# Nanobody Recognition of Translation Initiation Factor IF-1

The target was translation initiation factor IF-1: MAKKDGAIEVEGRVVEPLPNAMFRIELENGHKVLAHISGKMRQHYIRILPEDRVVVELSPYDLSRGRIVYRYK

The starting nanobody, numbered sequentially along its chain: QVQLQESGGGLVQAGGSLRLSCAASGSTSNILAMGWYRQAPGKQRELLASINNTGTTDYADSVKDRFTISRDNAKNTVYLQINSLKPEDTAVYYCNSLNISSSNRLIDYWGQGTQVTVSS

The two are predicted to dock like this:
């Protein structure tokens, strides 16, 4: 998996879906971030449900600009 | 590095209110969010409220109708207004900042805590 320059990857738990294919994700420390599902995961019809464990690519400047890039089974 | 200094705790009767303050200093441009946690004896630390650098707030269900987080960006200070206090709100309250490190990792910084004691 190639990482973009400046991207942060964090693990989290899906709390709830939001409008426009966004999701609220809770980090281990309790803070929440917002993320959309990646285009690749959408193309493969990966569904994201509450309580799923995911990896989120975050902007190093804005917690509301995350991208879900992986879902654990 | 970020230093956090809390103030505003104390003893209050049930039904009362307090306003907690947390001043951040140091590498404040790297702060992505600030939050308030509490920990009562024998219990796990819990996140009560957070505010991110775009102004979005979030609250734990247990406090969302009684607590309000706000921020004064000019002073790098966050506040927690805590109203309608109950004895079960008795705890040490900690300010937290969620930062980005030079290694592009999320790091928590913590204040030393301020005691809130609610008497019945």
């Amino acid at each position: 998996m190639a990482k973009k320059d400046g991207a942060i990857e964090v693990e989290g738990r899906v709390v709830e879906p939001l409008p426009n294919a966004m999701f609220r994700i809770e980090l281990e420390n309790g803070h929440k971030v917002l993320a959309h599902i990646s285009g690749k995961m959408r193309q493969h019809y990966i569904r994201i449900l509450p309580e799923d464990r995911v990896v989120v690519e975050l902007s190093p400047y804005d917690l509301s600009r995350g991208r879900i890039v992986y879902r654990y089974k | 590095q970020v230093q956090l200094q809390e103030s505003g705790g104390g003893l209050v009767q049930a039904g009362g209110s307090l306003r907690l303050s947390c001043a951040a200093s140091g590498s404040t441009s790297n702060i992505l969010a600030m939050g308030w946690y509490r920990q009562a004896p024998g219990k796990q630390r819990e996140l009560l409220a957070s505010i991110n650098n775009t102004g979005t707030t979030d609250y734990a269900d247990s406090v969302k109708d009684r607590f309000t987080i706000s921020r004064d960006n000019a002073k790098n200070t966050v506040y927690l207004q805590i109203n309608s206090l109950k004895p079960e709100d008795t705890a040490v309250y900690y300010c937290n900042s969620l930062n980005i490190s030079s290694s592009n990792r999320l790091i928590d910084y913590w204040g030393q805590g301020t005691q809130v004691t609610v008497s019945s």

All structures and binding outcomes here were computed, and none was measured experimentally.

## 1. Serine 50 to glutamate

The first swap changed the binder's serine 50, which grazed the target's His31 from CDR2, to glutamate. The mutant was predicted to bind far more weakly than the starting design, which remained the running best. It had no reliable pose, perhaps because a long, charged side chain could not fit so near the histidine.

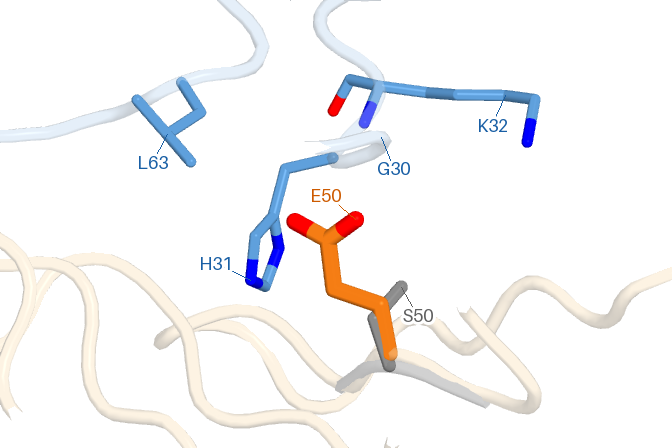
Serine 50 to glutamate, laid onto the earlier pose near target His31 and Lys32, with the old side chain gray, the new one orange and target residues blue. In every panel, a dashed line is a polar contact in that particular model; some don't hold up in repeat predictions, and the text doesn't count them.

## 2. Leucine 32 to glutamine

In CDR1, leucine 32 rested against the target's Leu63 and was changed to glutamine. This was expected to hurt badly. No dependable complex emerged, and a polar amide was probably a poor neighbor for the target's leucine.

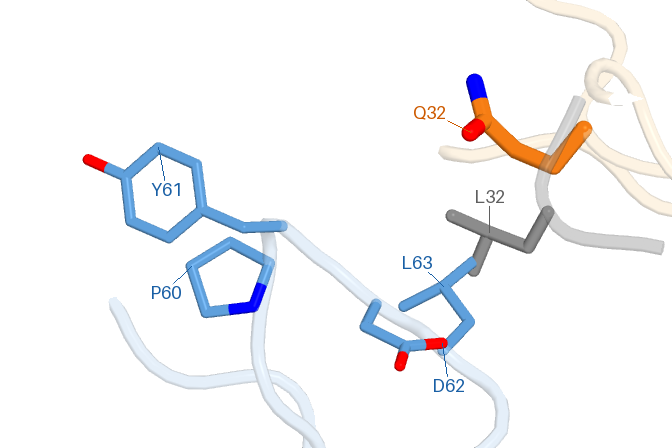
Leucine 32 to glutamine, near target Pro60 and Leu63.

## 3. Glycine 35 to serine

Swapping glycine 35 to serine added a side chain where CDR1 only brushed the target's His31. Predicted binding fell sharply. The binder's placement became uncertain, possibly because the site had no room to spare.

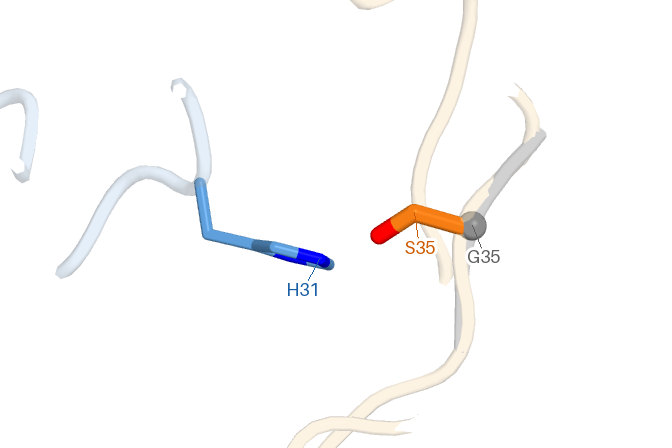
Glycine 35 to serine, laid onto the earlier pose beside target His31.

## 4. Aspartate 58 to tyrosine

Aspartate 58 of CDR2, which formed a salt bridge with the target's Lys32, became tyrosine. The mutant was predicted to bind much more weakly and could not be placed with confidence. The lost charge, the added bulk or both may have been responsible.

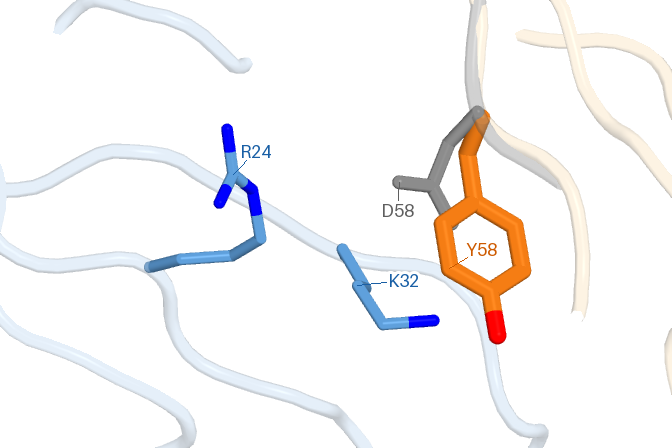
Aspartate 58 to tyrosine, laid onto the earlier pose near target Arg24 and Lys32.

## 5. Aspartate 108 to glutamate

The CDR3 swap of aspartate 108 to glutamate lengthened a residue that lay against the target's Asn29 and hydrogen-bonded to it. It was expected to hurt severely, and left no trustworthy pose. Since the charge was unchanged, the extra length was the likely difficulty.

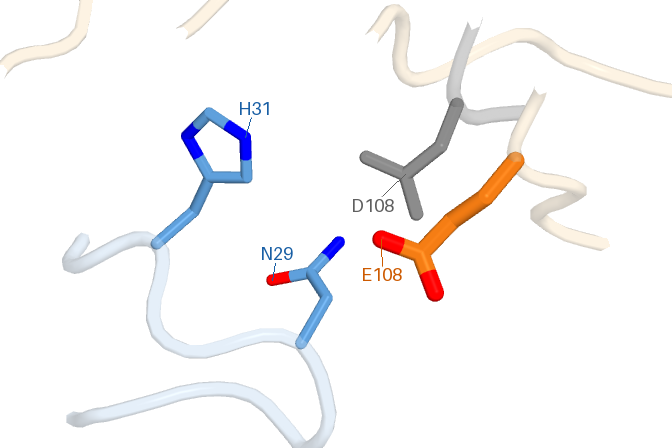
Aspartate 108 to glutamate, near target Asn29 and His31.

## 6. Methionine 34 to valine and asparagine 104 to arginine

This mutant combined methionine 34 to valine in CDR1 with asparagine 104 to arginine in CDR3. The methionine had skimmed the target's His31, and the asparagine had lain on its Gly6. Weaker binding was predicted, so the starting design stayed the running best. The pose was uncertain, and neither swap could be blamed individually.

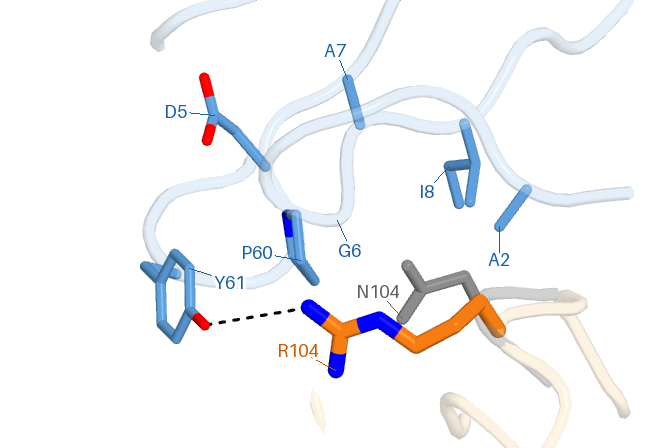
Asparagine 104 to arginine, near target Asp5, Gly6 and Ile8.

## 7. Asparagine 52 to phenylalanine

Asparagine 52 of CDR2, which had no consistent contact with the target, was changed to phenylalanine. The mutant was predicted to bind far more tightly and became the running best.

The ring settled against the target's Val33, Leu63 and Ser64, probably burying a largely nonpolar patch that asparagine had left unused. Elsewhere, the binder's Ser50 gained a hydrogen bond to target His31, its Leu106 reached target Leu63, and its Asn53 exchanged a bond to the target's Tyr61 backbone for one to the Pro60 backbone. The binder's Asn96 and Asp108 lost their bonds to target His31 and Asn29, respectively.

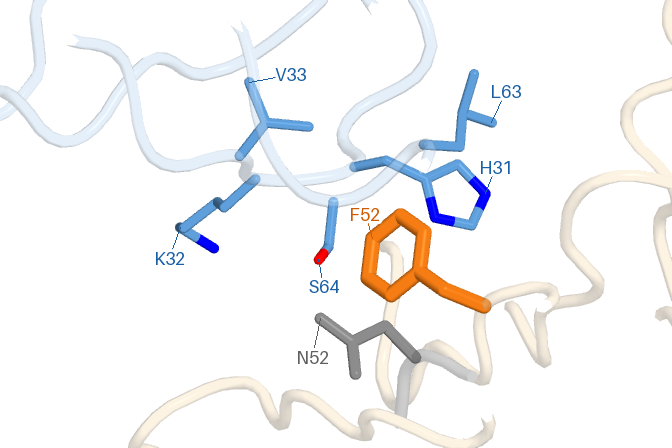
Asparagine 52 to phenylalanine, near target Val33, Leu63 and Ser64.

## 8. Asparagine 104 to phenylalanine

In the new running best, asparagine 104 made only glancing contact with the target's Lys3, Gly6, Ala7 and Ile8. Swapping it to phenylalanine was expected to hurt. The ring lay on target Gly6, while the binder's Asn53 lost its bond to the target's Pro60 backbone. The small new contact apparently did not offset that loss.

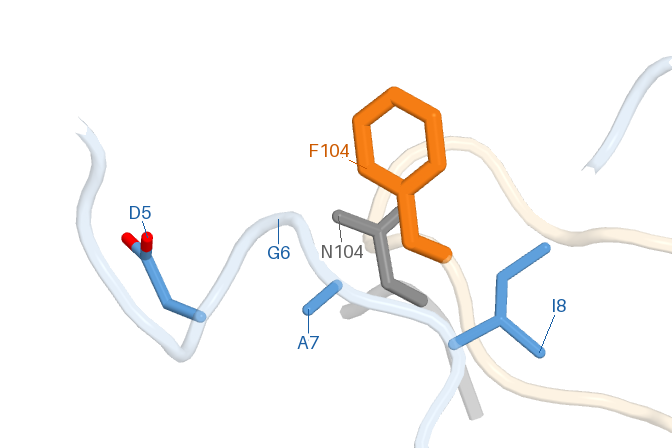
Asparagine 104 to phenylalanine, near target Gly6, Ala7 and Ile8.

## 9. Phenylalanine 52 to arginine and asparagine 53 to methionine

Two CDR2 swaps came together, phenylalanine 52 to arginine and asparagine 53 to methionine. The ring had covered the target's Val33, Leu63 and Ser64, and the asparagine had hydrogen-bonded to its backbone at Pro60 and Leu63. Predicted binding was much weaker, with no credible pose. Putting charge on a nonpolar patch and removing a hydrogen-bonding amide could each have contributed.

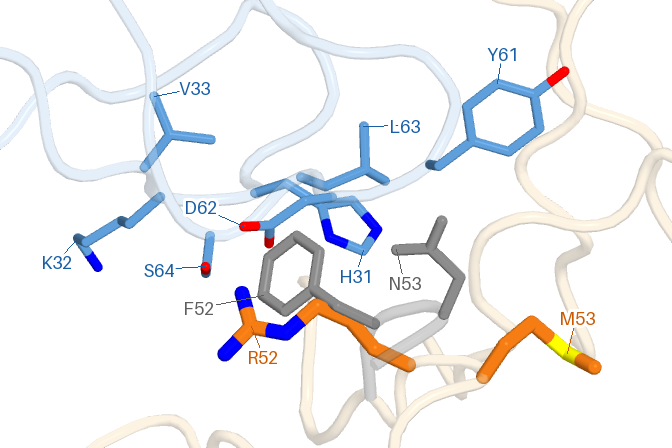
Phenylalanine 52 to arginine and asparagine 53 to methionine, near target Val33, Leu63 and Ser64.

## 10. Leucine 32 to serine

The binder's leucine 32, now touching both Pro60 and Leu63 of the target, became serine. The mutant was predicted to bind more weakly. Serine still met target Leu63, and the binder's Ile100 reached both target residues. However, its Phe52 lost target Val33 and its Asn53 lost the bond to Pro60, suggesting that a polar group here unsettled CDR2.

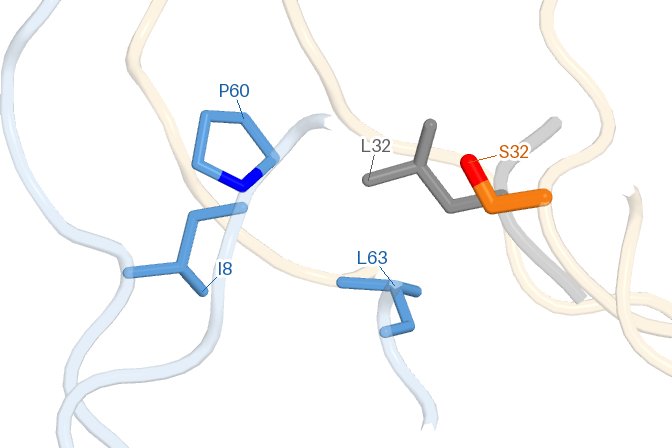
Leucine 32 to serine, near target Ile8, Pro60 and Leu63.

## 11. Phenylalanine 52 to tyrosine

Changing phenylalanine 52 to tyrosine added one hydroxyl to the ring on the target's Val33, Leu63 and Ser64. This was expected to hurt greatly. Tyrosine hydrogen-bonded to the target's Lys32 backbone and kept Leu63 and Ser64, but lost Val33. Accommodating the hydroxyl probably cost more in nonpolar contact than the bond returned.

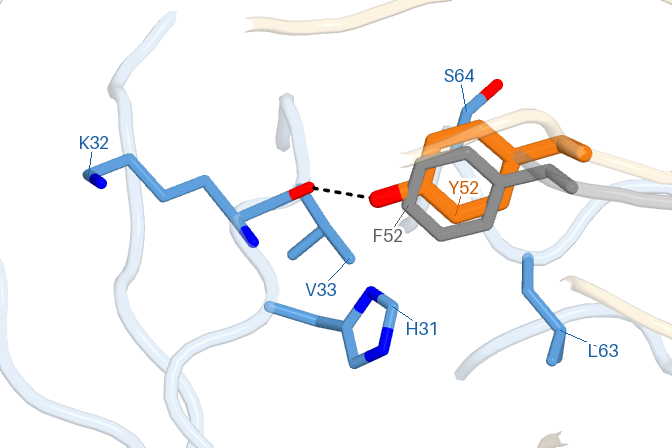
Phenylalanine 52 to tyrosine, near target Lys32, Val33, Leu63 and Ser64.

## 12. Glycine 35 to threonine

The binder's glycine 35, still at the fringe of the target's His31, became threonine. Much weaker binding was predicted, and the Phe52 design remained the running best. As with serine, no convincing pose was found, consistent with a site too cramped for a side chain.

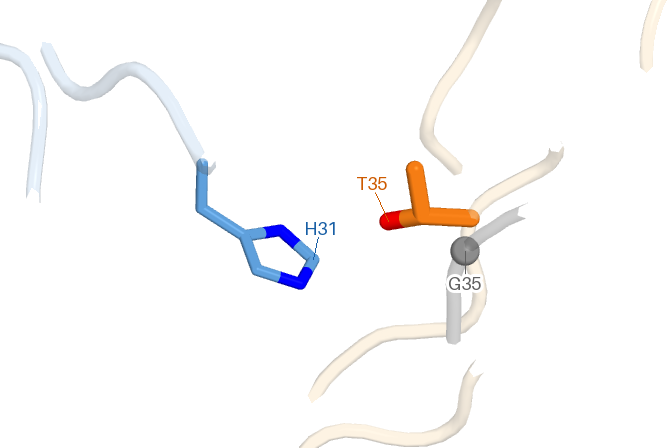
Glycine 35 to threonine, beside target His31.

## 13. Threonine 54 to serine and asparagine 104 to tryptophan

This mutant paired threonine 54 to serine in CDR2 with asparagine 104 to tryptophan in CDR3. The threonine had rested on the target's Asp62, while the asparagine lightly touched its N-terminal stretch. The mutant was predicted to bind more tightly, and both swaps entered the running best.

Serine kept the contact with target Asp62 and added a hydrogen bond. Tryptophan spanned the target's Asp5, Gly6 and Pro60, perhaps bridging two loops as the smaller phenylalanine had not. Neither swap was tested alone, so the credit could not be divided.

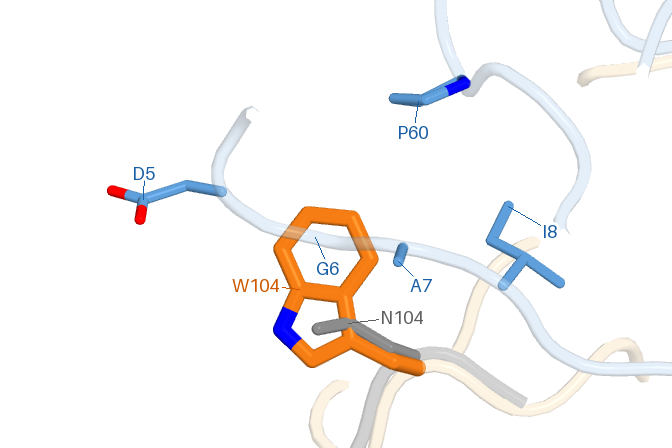
Asparagine 104 to tryptophan, near target Asp5, Gly6 and Pro60.

## 14. Leucine 32 to arginine and arginine 105 to tyrosine

Leucine 32, lying on the target's Leu63, became arginine, while arginine 105 of CDR3, with no lasting target contact, became tyrosine. Together they were expected to hurt considerably.

The binder's Arg32 stayed on target Leu63 and bonded to the Pro60 backbone, and its Ile100 reached Pro60, but Tyr105 found no steady partner. Its Asn53 lost both bonds to the target's backbone, and its Ser54 no longer rested on target Asp62. Arginine may have displaced CDR2, although the second swap could not be excluded as a cause.

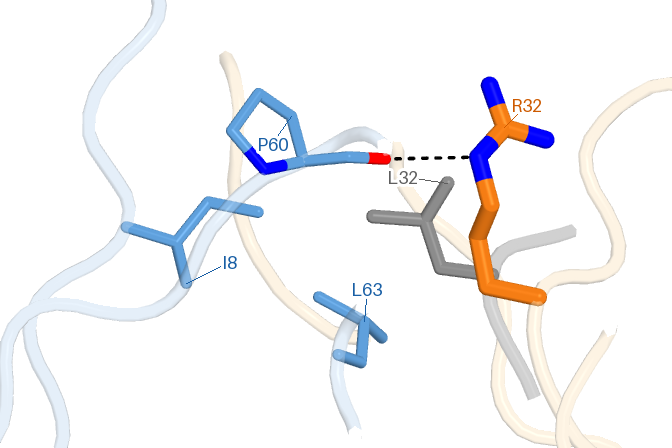
Leucine 32 to arginine, near target Pro60 and Leu63.

## 15. Leucine 32 to glycine

Swapping leucine 32 to glycine removed the binder side chain that lay on the target's Leu63. Tighter binding was predicted, making this the running best.

Glycine scarcely reached Leu63, and the binder's Ile100 gained contact with target Pro60. That contact had also appeared with serine and arginine, so it could not explain the gain alone. Glycine probably made room without introducing a polar group or disturbing CDR2.

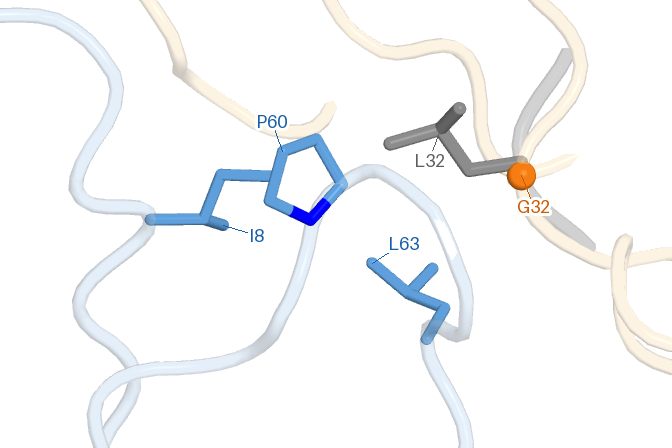
Leucine 32 to glycine, near target Ile8, Pro60 and Leu63.

## 16. Alanine 33 to glycine

Next door in CDR1, alanine 33 grazed the target's His31 and Leu63 and was changed to glycine. The swap was expected to hurt. Only the faint Leu63 contact remained. The binder's framework Tyr37 gained a hydrogen bond to target His31, but its Phe52 lost target Val33, hinting that the alanine methyl had helped position the ring.

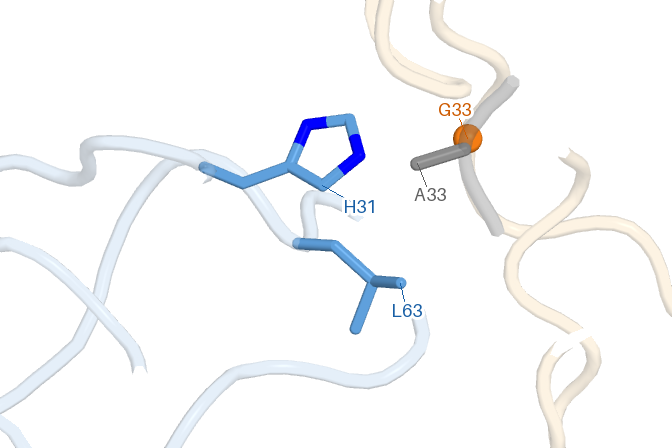
Alanine 33 to glycine, near target His31 and Leu63.

## 17. Serine 54 to arginine

The binder's serine 54, which touched and hydrogen-bonded to the target's Asp62, became arginine. Predicted binding was essentially unchanged, and serine was kept. Arginine lay along target Tyr61 and Asp62 without forming a salt bridge, and the broader contact may have balanced the lost bond.

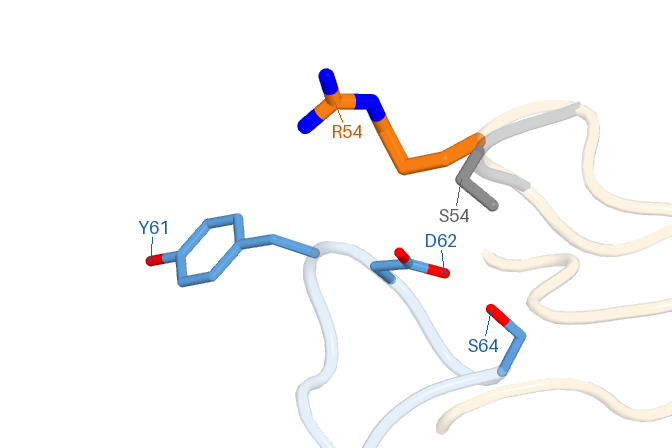
Serine 54 to arginine, near target Tyr61 and Asp62.

## 18. Leucine 98 to serine

In CDR3, leucine 98 leaned on the target's His31 and was swapped to serine. The mutant was predicted to bind about as tightly as the running best, so leucine stayed.

The binder's Ser98 and Asp108 hydrogen-bonded to target Asn29, its Asn96 bonded to target His31, and its Phe52 also reached His31. Its Asp58 lost the salt bridge to target Lys32. These changes apparently canceled out.

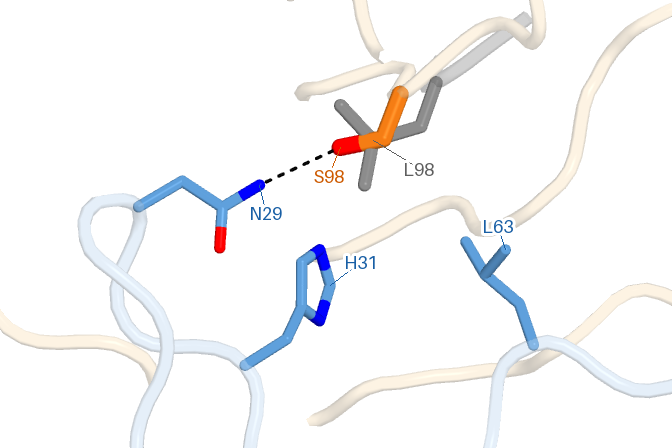
Leucine 98 to serine, near target Asn29 and His31.

## What the predictions favored

The best design overall was mutant 15, predicted to bind far more tightly than the start, with a confidently modelled interface. It carried leucine 32 to glycine, asparagine 52 to phenylalanine, threonine 54 to serine and asparagine 104 to tryptophan.

Its sequence: QVQLQESGGGLVQAGGSLRLSCAASGSTSNIGAMGWYRQAPGKQRELLASIFNSGTTDYADSVKDRFTISRDNAKNTVYLQINSLKPEDTAVYYCNSLNISSSWRLIDYWGQGTQVTVSS

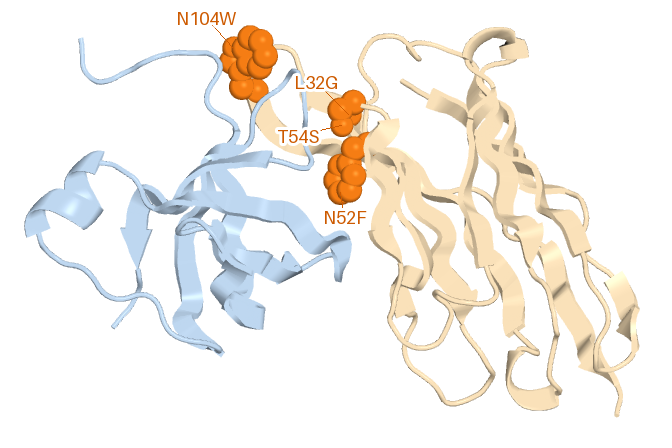
The whole final complex, with the target pale blue, the binder pale orange and side chains differing from the start as orange spheres.

The predictions favored a nonpolar ring at binder position 52, covering the target's Val33, Leu63 and Ser64. Beside it, CDR2 supplied short polar side chains: Ser50 for target His31, Asn53 for the backbone of target Pro60 and Leu63, and Asp58 for target Lys32. In CDR3, the hydrophobic Ile100, Trp104 and Leu106 shared the target's Ile8 and extended to its Gly6, Pro60 and Leu63. From the framework, Tyr37 bonded to the target's Asn29 backbone and Leu47 rested on its Gly30 and His31.

In CDR1, glycine was preferred at 32 and 35, and alanine at 33. Binder positions 54 and 98 each tolerated a very different side chain. The changes to avoid were polar groups at binder positions 32 and 52, added bulk at 35, 50, 58 and 108, and swaps that pulled Phe52 off target Val33 or Asn53 off the target's backbone.